# Shaping a nanobody against an EssD-like domain

The target is a type VII secretion system EssD-like domain-containing protein from Pseudomonadota, possibly just one domain of it. The site lies mostly on its beta strands, with neighbouring loops and a little helix.

Target sequence: MGLSDSGLHAKYRHNENGSLKSATAKIRTEDLGKGTSTNSSSRIFARNLGCEGDDAGHAIGNRLGGSGGKSNVFPQAPSVNRGEFRDFEGDVAESVKRGSNVIVRVVPQYDEGSTRPHSILYQARVDGSTESRIFLNPCSCNC

Starting nanobody: QVQLVESGGGLVQPGRSLRLSCAASGYDISDDVIAWYRQAPGKQRELVASITERDRTEYADSVKGRFTISRDNGKNTVYLQMNSLKPEDTAVYYCNVVAKNYWGQGTQVTVSS

Folding the sequences together gives this model.
């Protein structure tokens, strides 16, 4: 994996239409708390891929060292799974703090031709053991 | 060659049950998240239920308490038990290996009096 804008060991893939296909990152202790907020460029990018009312959501979370730049954002419903999504990121951060070997993989899921994901697959591999979650991303506008 | 084959759909009256199956061949689904999606005419495809490699399940609010997803890794198959069916459950139901984006061709469920 190459380094991102935030110094994170991350690899991003994008679909031909520009939407995020996957984000994979090794999360190190020095990455925690060093992510960056979204900026106007990444927010415009996410809005163009999604709909009015969507946030530019980090694929690799800010608390995990994830960049707020275009490479690491997807259109995300503001209300979607905030408790559970954030809680899972917190569990990942805690594993990193304890010294575990942590790799995360975030894979937004799309209908054919769509640039807005209907759900997000989130996988955390902690010391070789993988745990997966799916988080819904219902459309907050007239999709 | 990877194939997902959905079966068990049909025409039923409201309040009845159906059990959908998704049999995988050419790929071992034991370590994957498997999902059921549905799509009604003119609507977006929606996630109905998912089951992780550790048997953690999630359901759309519209089906909670009525639908149950399960897997039998020995048969390389995932099931969707659909109870108390309603007309709004009418759709084509698809199974999907989420991380690999493998899809079946779908099975039609029609709930009508």

All structures and effects on binding here are computed estimates, plausible but never measured. Numbering runs sequentially along each chain and follows no antibody scheme. Residues belong to the nanobody unless called the target's.

Initially, V33 in CDR1 and V98 in CDR3 rest on target L121 and I134, with V98 also reaching target Q109. In CDR2, E53 and R54 hydrogen-bond to the target strand from S129 to S132. Framework residues Y37 and L47 meet target H118 and L136, respectively.

## Step 1: R56->A + N101->D

How is R56->A + N101->D expected to bind relative to the starting design?

Binding is likely much impaired. R56 in CDR2 lies against target R133 despite their shared positive charge, while N101 in CDR3 has no stable contact. Alanine removes the repulsion but also most of the side chain available for packing. The variant cannot be placed reliably, so the cause remains open. The starting design stays.

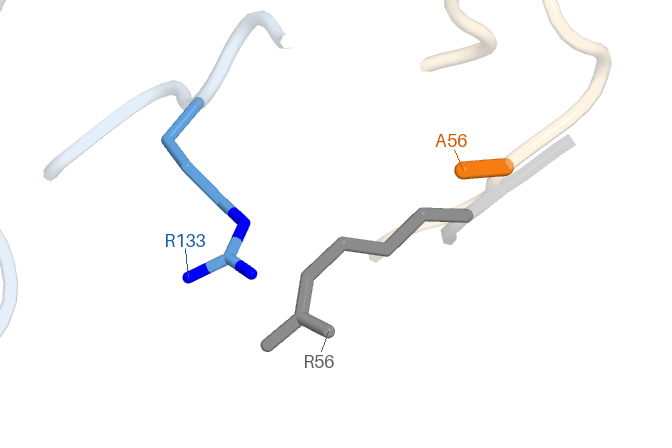
R56->A beside target R133, with the old side chain gray, the new one orange and the target blue. Only one of the repeated predictions is pictured each time, with dashes for its possible hydrogen bonds; the description keeps to bonds found in a majority of the models.

## Step 2: S50->I + E53->H + R54->Y

What happens to binding with S50->I + E53->H + R54->Y, all in CDR2?

It is predicted to drop sharply. S50 only grazes target I134, but E53 hydrogen-bonds to target S132, and R54 to target S129 and the T130 backbone. No convincing complex emerges with the replacements. Disrupting those bonds may contribute, though no mutation can be singled out. None is kept.

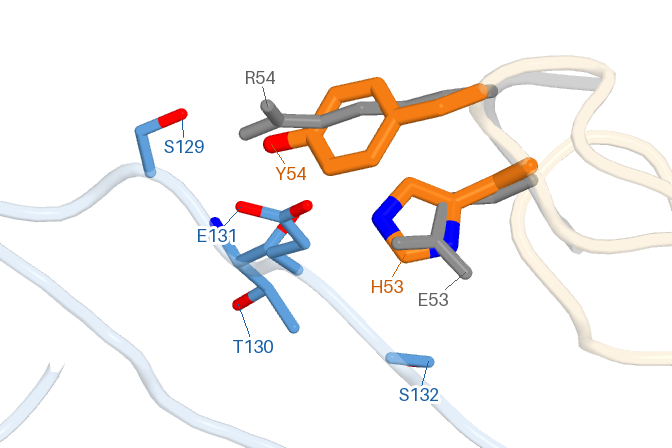
E53->H and R54->Y, overlaid on the earlier pose, along target S129 to S132.

## Step 3: S50->Q + T52->S

Does S50->Q + T52->S strengthen, weaken or preserve binding?

It strengthens it, by this prediction. Both original CDR2 residues merely brush the target. The longer Q50 packs against target I134 and hydrogen-bonds to its backbone, while S52 bonds to target E131. Glutamine's reach and amide group plausibly suit an exposed strand backbone, although the two contributions are not separated.

The pose also shifts: V33 trades target L121 and I134 for S132, framework R45 bonds to target H118, and L47 reaches target I134. This becomes the best design so far.

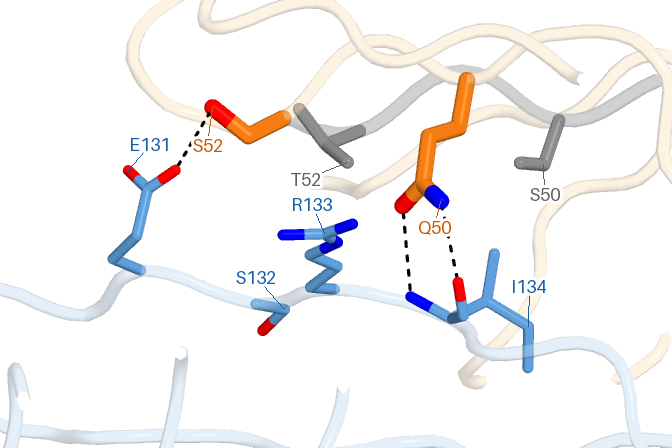
S50->Q + T52->S beside target E131 to I134.

## Step 4: V98->L

If we make V98->L, do we lose affinity?

No, predicted affinity rises greatly. In the current pose, this CDR3 valine touches target L121 and I134, whereas leucine touches target Q109 and I134. Elsewhere, V33 regains target I134, R54 regains target E131, and framework W103 meets target H118. One extra carbon seems to improve the fit across the interface while keeping the contact nonpolar. L98 is carried forward.

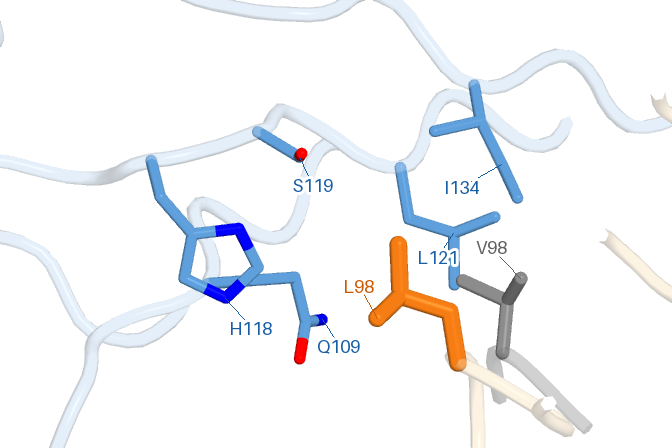
V98->L among target Q109, L121 and I134.

## Step 5: A35->Y

What is the expected outcome of A35->Y against the best design so far?

Binding is likely severely impaired. A35 in CDR1 sits just within reach of target I134, and the tyrosine variant has no dependable pose. A light contact need not mean spare room: the ring probably crowds the interface or the nanobody itself. Alanine stays.

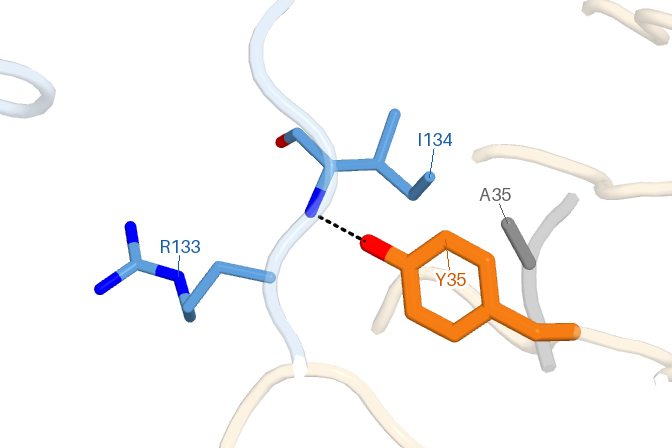
A35->Y near target R133 and I134.

## Step 6: V33->E + Q50->L + E53->Y

How does binding respond to V33->E + Q50->L + E53->Y?

It falls steeply in the prediction, with no settled arrangement to inspect. V33->E puts a charge where valine meets target S132 and I134. Q50->L removes the amide that bonds to the target backbone, and E53->Y replaces the hydrogen-bond partner of target S132. Any of these could matter, and all are dropped.

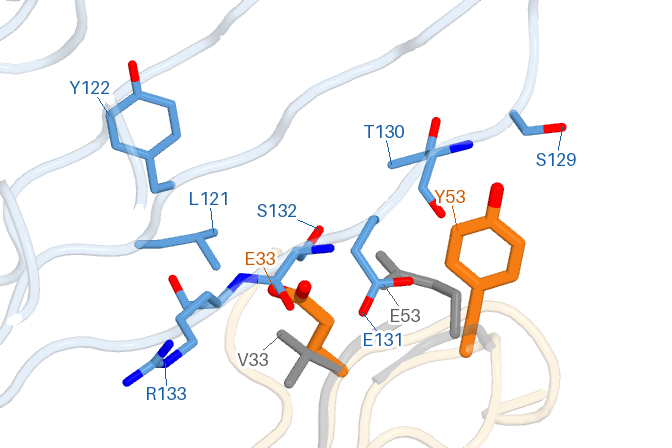
V33->E and E53->Y, overlaid on the earlier pose, near target L121 and S129 to R133.

## Step 7: R54->K + L98->K

Would R54->K + L98->K make binding stronger, weaker or much the same?

Much weaker, as modelled. R54->K keeps the charge but changes the group that bonds to target S129. L98->K brings a charge to the contact with target Q109 and I134. Burying lysine looks the costlier change, but this pair gives no trustworthy pose and cannot establish that. Neither is kept.

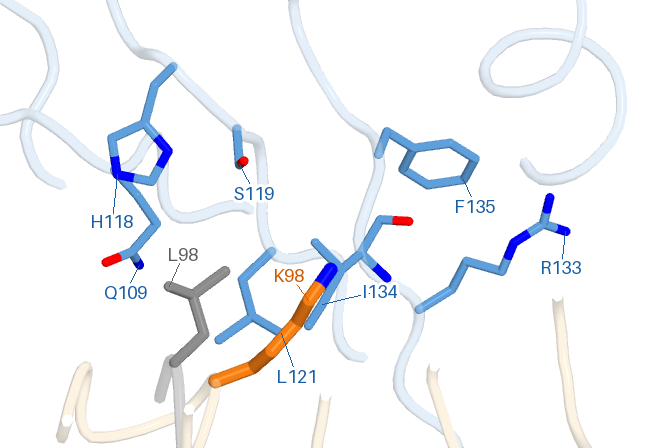
L98->K, overlaid on the earlier pose, near target Q109, L121 and I134.

## Step 8: Q50->S + L98->V + N101->G

Do we give up affinity with Q50->S + L98->V + N101->G?

Yes, computed affinity falls a long way. S50 loses the backbone bond and only skims target I134. V98 still meets target Q109, L121 and I134, while G101 loses a faint contact with target Q109. Framework Q44 loses its bond to target C139, and R45 its links to target D111 and H118.

Two of the mutations undo earlier changes, suggesting that Q50 and L98 help seat the framework too, though glycine may contribute. The variant is set aside.

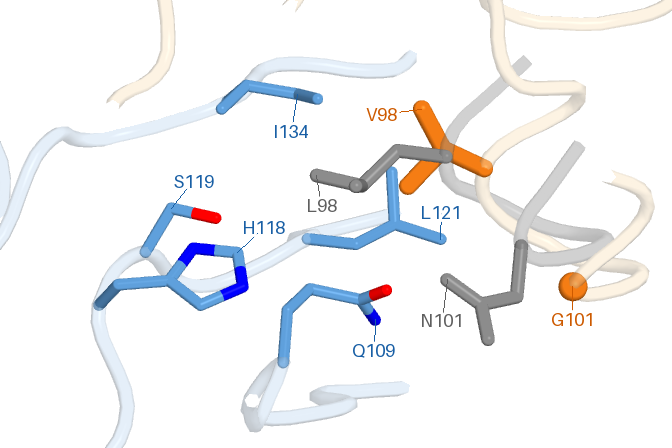
L98->V and N101->G near target Q109, L121 and I134.

## Step 9: V33->D

How should V33->D compare with the best design so far?

Binding is expected to be greatly impaired. Valine lies against target S132 and I134, and aspartate leaves no credible docking. A carboxylate here would probably shed water without finding a compensating partner. This single mutation also makes V33->E a plausible contributor in step 6. Valine stays.

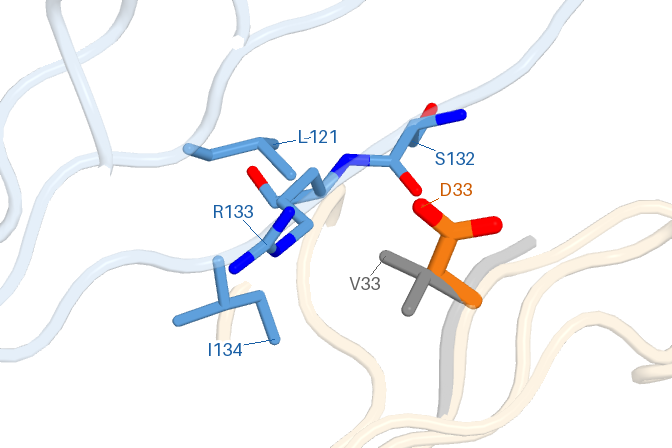
V33->D, overlaid on the earlier pose, with target L121, S132, R133 and I134.

## Step 10: V33->R + L98->T

What happens to binding in the V33->R + L98->T variant?

Predicted binding goes far down, and the pose becomes uncertain. Both original side chains give target I134 a nonpolar neighbour. Arginine is long and charged, and threonine is smaller and more polar than leucine. The result fits a need for hydrophobic cover here, without showing which mutation matters more. Both are discarded.

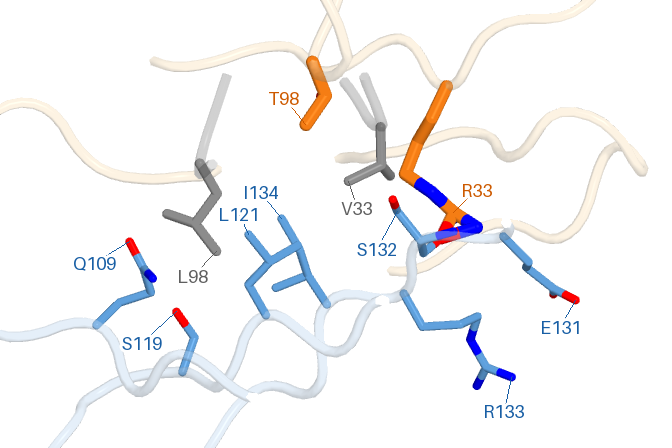
V33->R + L98->T around target Q109, L121, S132 and I134.

## Step 11: L98->K

Does L98->K alone strengthen, weaken or preserve binding?

It weakens it greatly, by this prediction. Leucine contacts target Q109 and I134, while the lysine variant finds no reliable position, probably because its charge is poorly tolerated beside the nonpolar patch. This mutation would therefore be enough to account for step 7. Leucine stays.

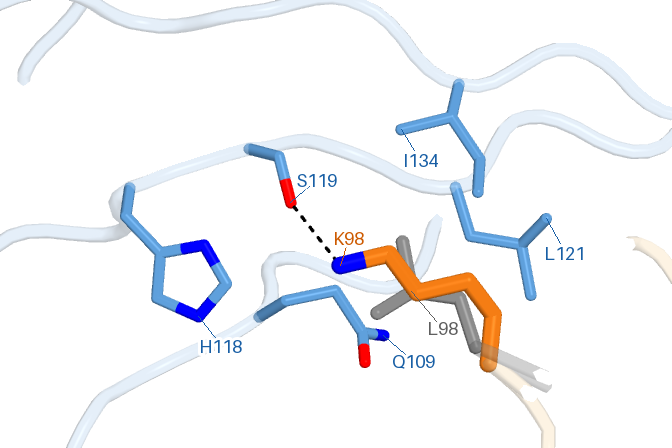
L98->K facing target Q109, L121 and I134.

## Step 12: V33->I + L98->P + A99->P

If we make V33->I + L98->P + A99->P, do we lose affinity?

No, we are predicted to gain it. I33 keeps target S132 and I134 and adds target L121 and R133. P98 keeps target I134 and exchanges target Q109 for L121. P99 rests on target L121, which alanine scarcely reaches, while R54 loses its packing against target E131.

All three new side chains thus gather around target L121, and the prolines may also stiffen CDR3 in a suitable shape. The credit belongs to the set, which gives the new best design so far.

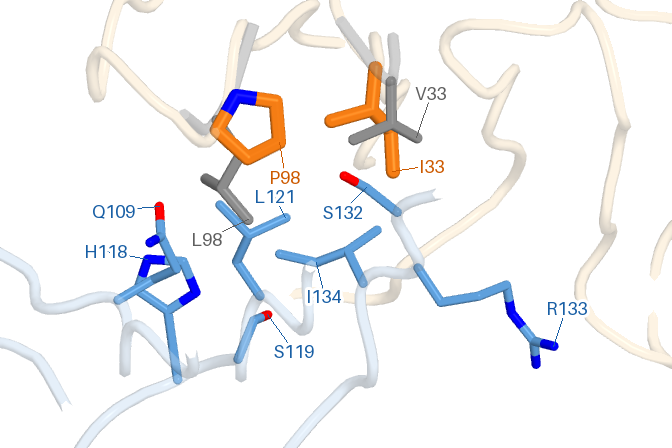
V33->I and L98->P around target L121, S132, R133 and I134.

## Step 13: E58->D

What is the expected effect of E58->D on binding?

It is likely comparable to the best design so far. Either acid at this CDR2 position packs against target R133 and forms a salt bridge with it, while lying near the like-charged target E84. The shorter chain apparently reaches well enough. R54 regains target E131 without clear benefit, and E58 is retained.

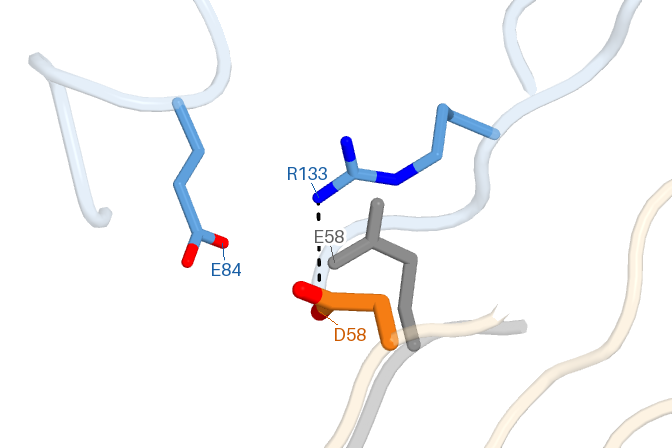
E58->D with target E84 and R133.

## Step 14: I33->L + R54->Y

Where does binding go with I33->L + R54->Y?

It is predicted to stay about level. L33 holds target S132, R133 and I134, but both it and P98 lose target L121. Y54 gives up the bond to target S129 and lies against target E131, as does S52, while E53 no longer sits close to that acid. Gains and losses may cancel. The pair is not adopted.

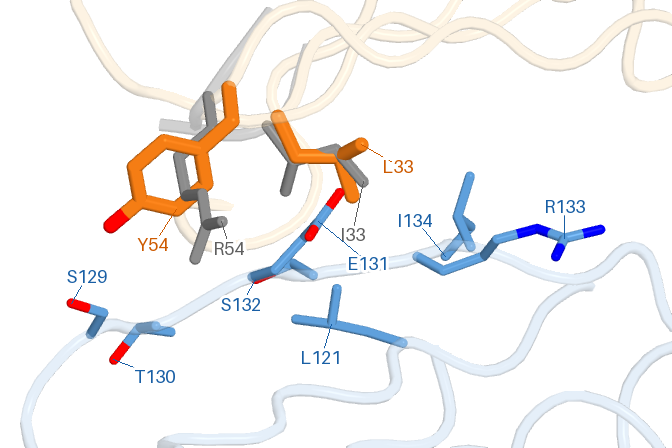
I33->L + R54->Y near target L121 and S129 to I134.

## Step 15: R56->S + P99->G + N101->Y

Is binding strengthened, weakened or preserved by R56->S + P99->G + N101->Y?

Weakened, as computed. S56 avoids the repulsion from target R133 and just brushes target E131. G99 exchanges packing against target L121 for a hydrogen bond from its own backbone to target R105, and Y101 meets target V107. Meanwhile, Q44 loses target C139 and R45 loses its bond to target H118. The new contacts seem not to repay these losses, and glycine may loosen CDR3. None of the three is kept.

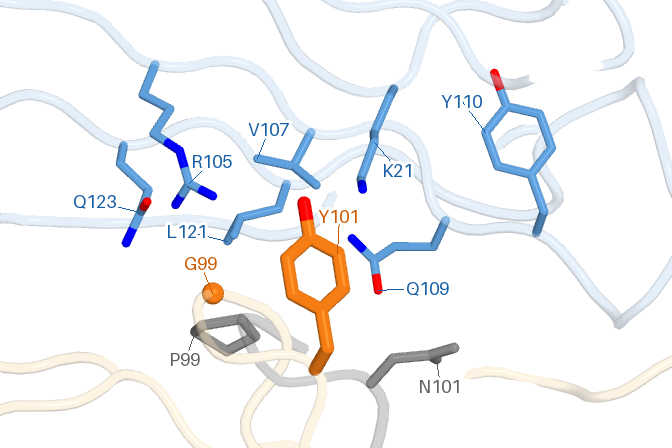
P99->G and N101->Y near target R105, V107, Q109 and L121.

## Step 16: Q50->S + P98->V

Does Q50->S + P98->V cost affinity?

Yes, predicted affinity drops heavily, and no well-defined complex remains. Q50 bonds to the backbone of target I134, and P98 covers target L121 and I134. Serine is probably too short for that bond, and valine may reshape the loop. As in step 8, the two positions change together, so their effects stay entangled. Both mutations are rejected.

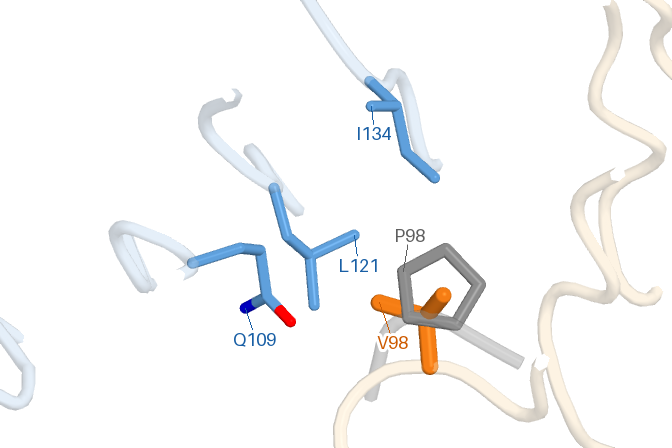
P98->V beside target Q109, L121 and I134.

## What this target wants from a binder

The best design overall comes from step 12 and is predicted to bind far better than the start, with a confidently modelled interface. It carries V33->I + S50->Q + T52->S + V98->P + A99->P.

Final nanobody: QVQLVESGGGLVQPGRSLRLSCAASGYDISDDIIAWYRQAPGKQRELVAQISERDRTEYADSVKGRFTISRDNGKNTVYLQMNSLKPEDTAVYYCNVPPKNYWGQGTQVTVSS

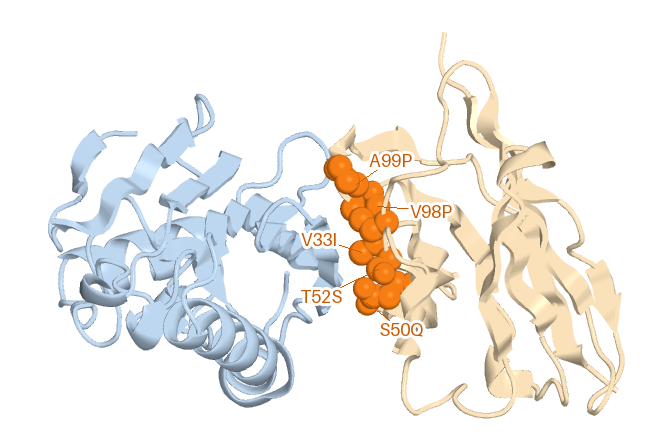
The final complex, with the target pale blue, the nanobody pale orange and side chains that differ from the start as orange spheres.

The predictions favor nonpolar cover over target L121 and I134, supplied by isoleucine at 33 and prolines at 98 and 99. Leucine is tolerated at 33 alongside Y54, and clearly outperforms valine at 98.

Along the target strand, they favor hydrogen-bonding side chains: Q50 to the target I134 backbone, S52 to target E131 and E53 to target S132. Either acid at 58 can pair with target R133, and position 54 appears to allow some variation. Framework Y37, Q44, R45, L47 and W103 complete the modelled interface, though none is tested by mutation.

The predictions argue against charge at 33 or 98, most directly aspartate at 33 and lysine at 98, and against a bulky ring at 35. They also disfavor the tested combinations that remove Q50 or trade framework contacts for new ones in CDR3.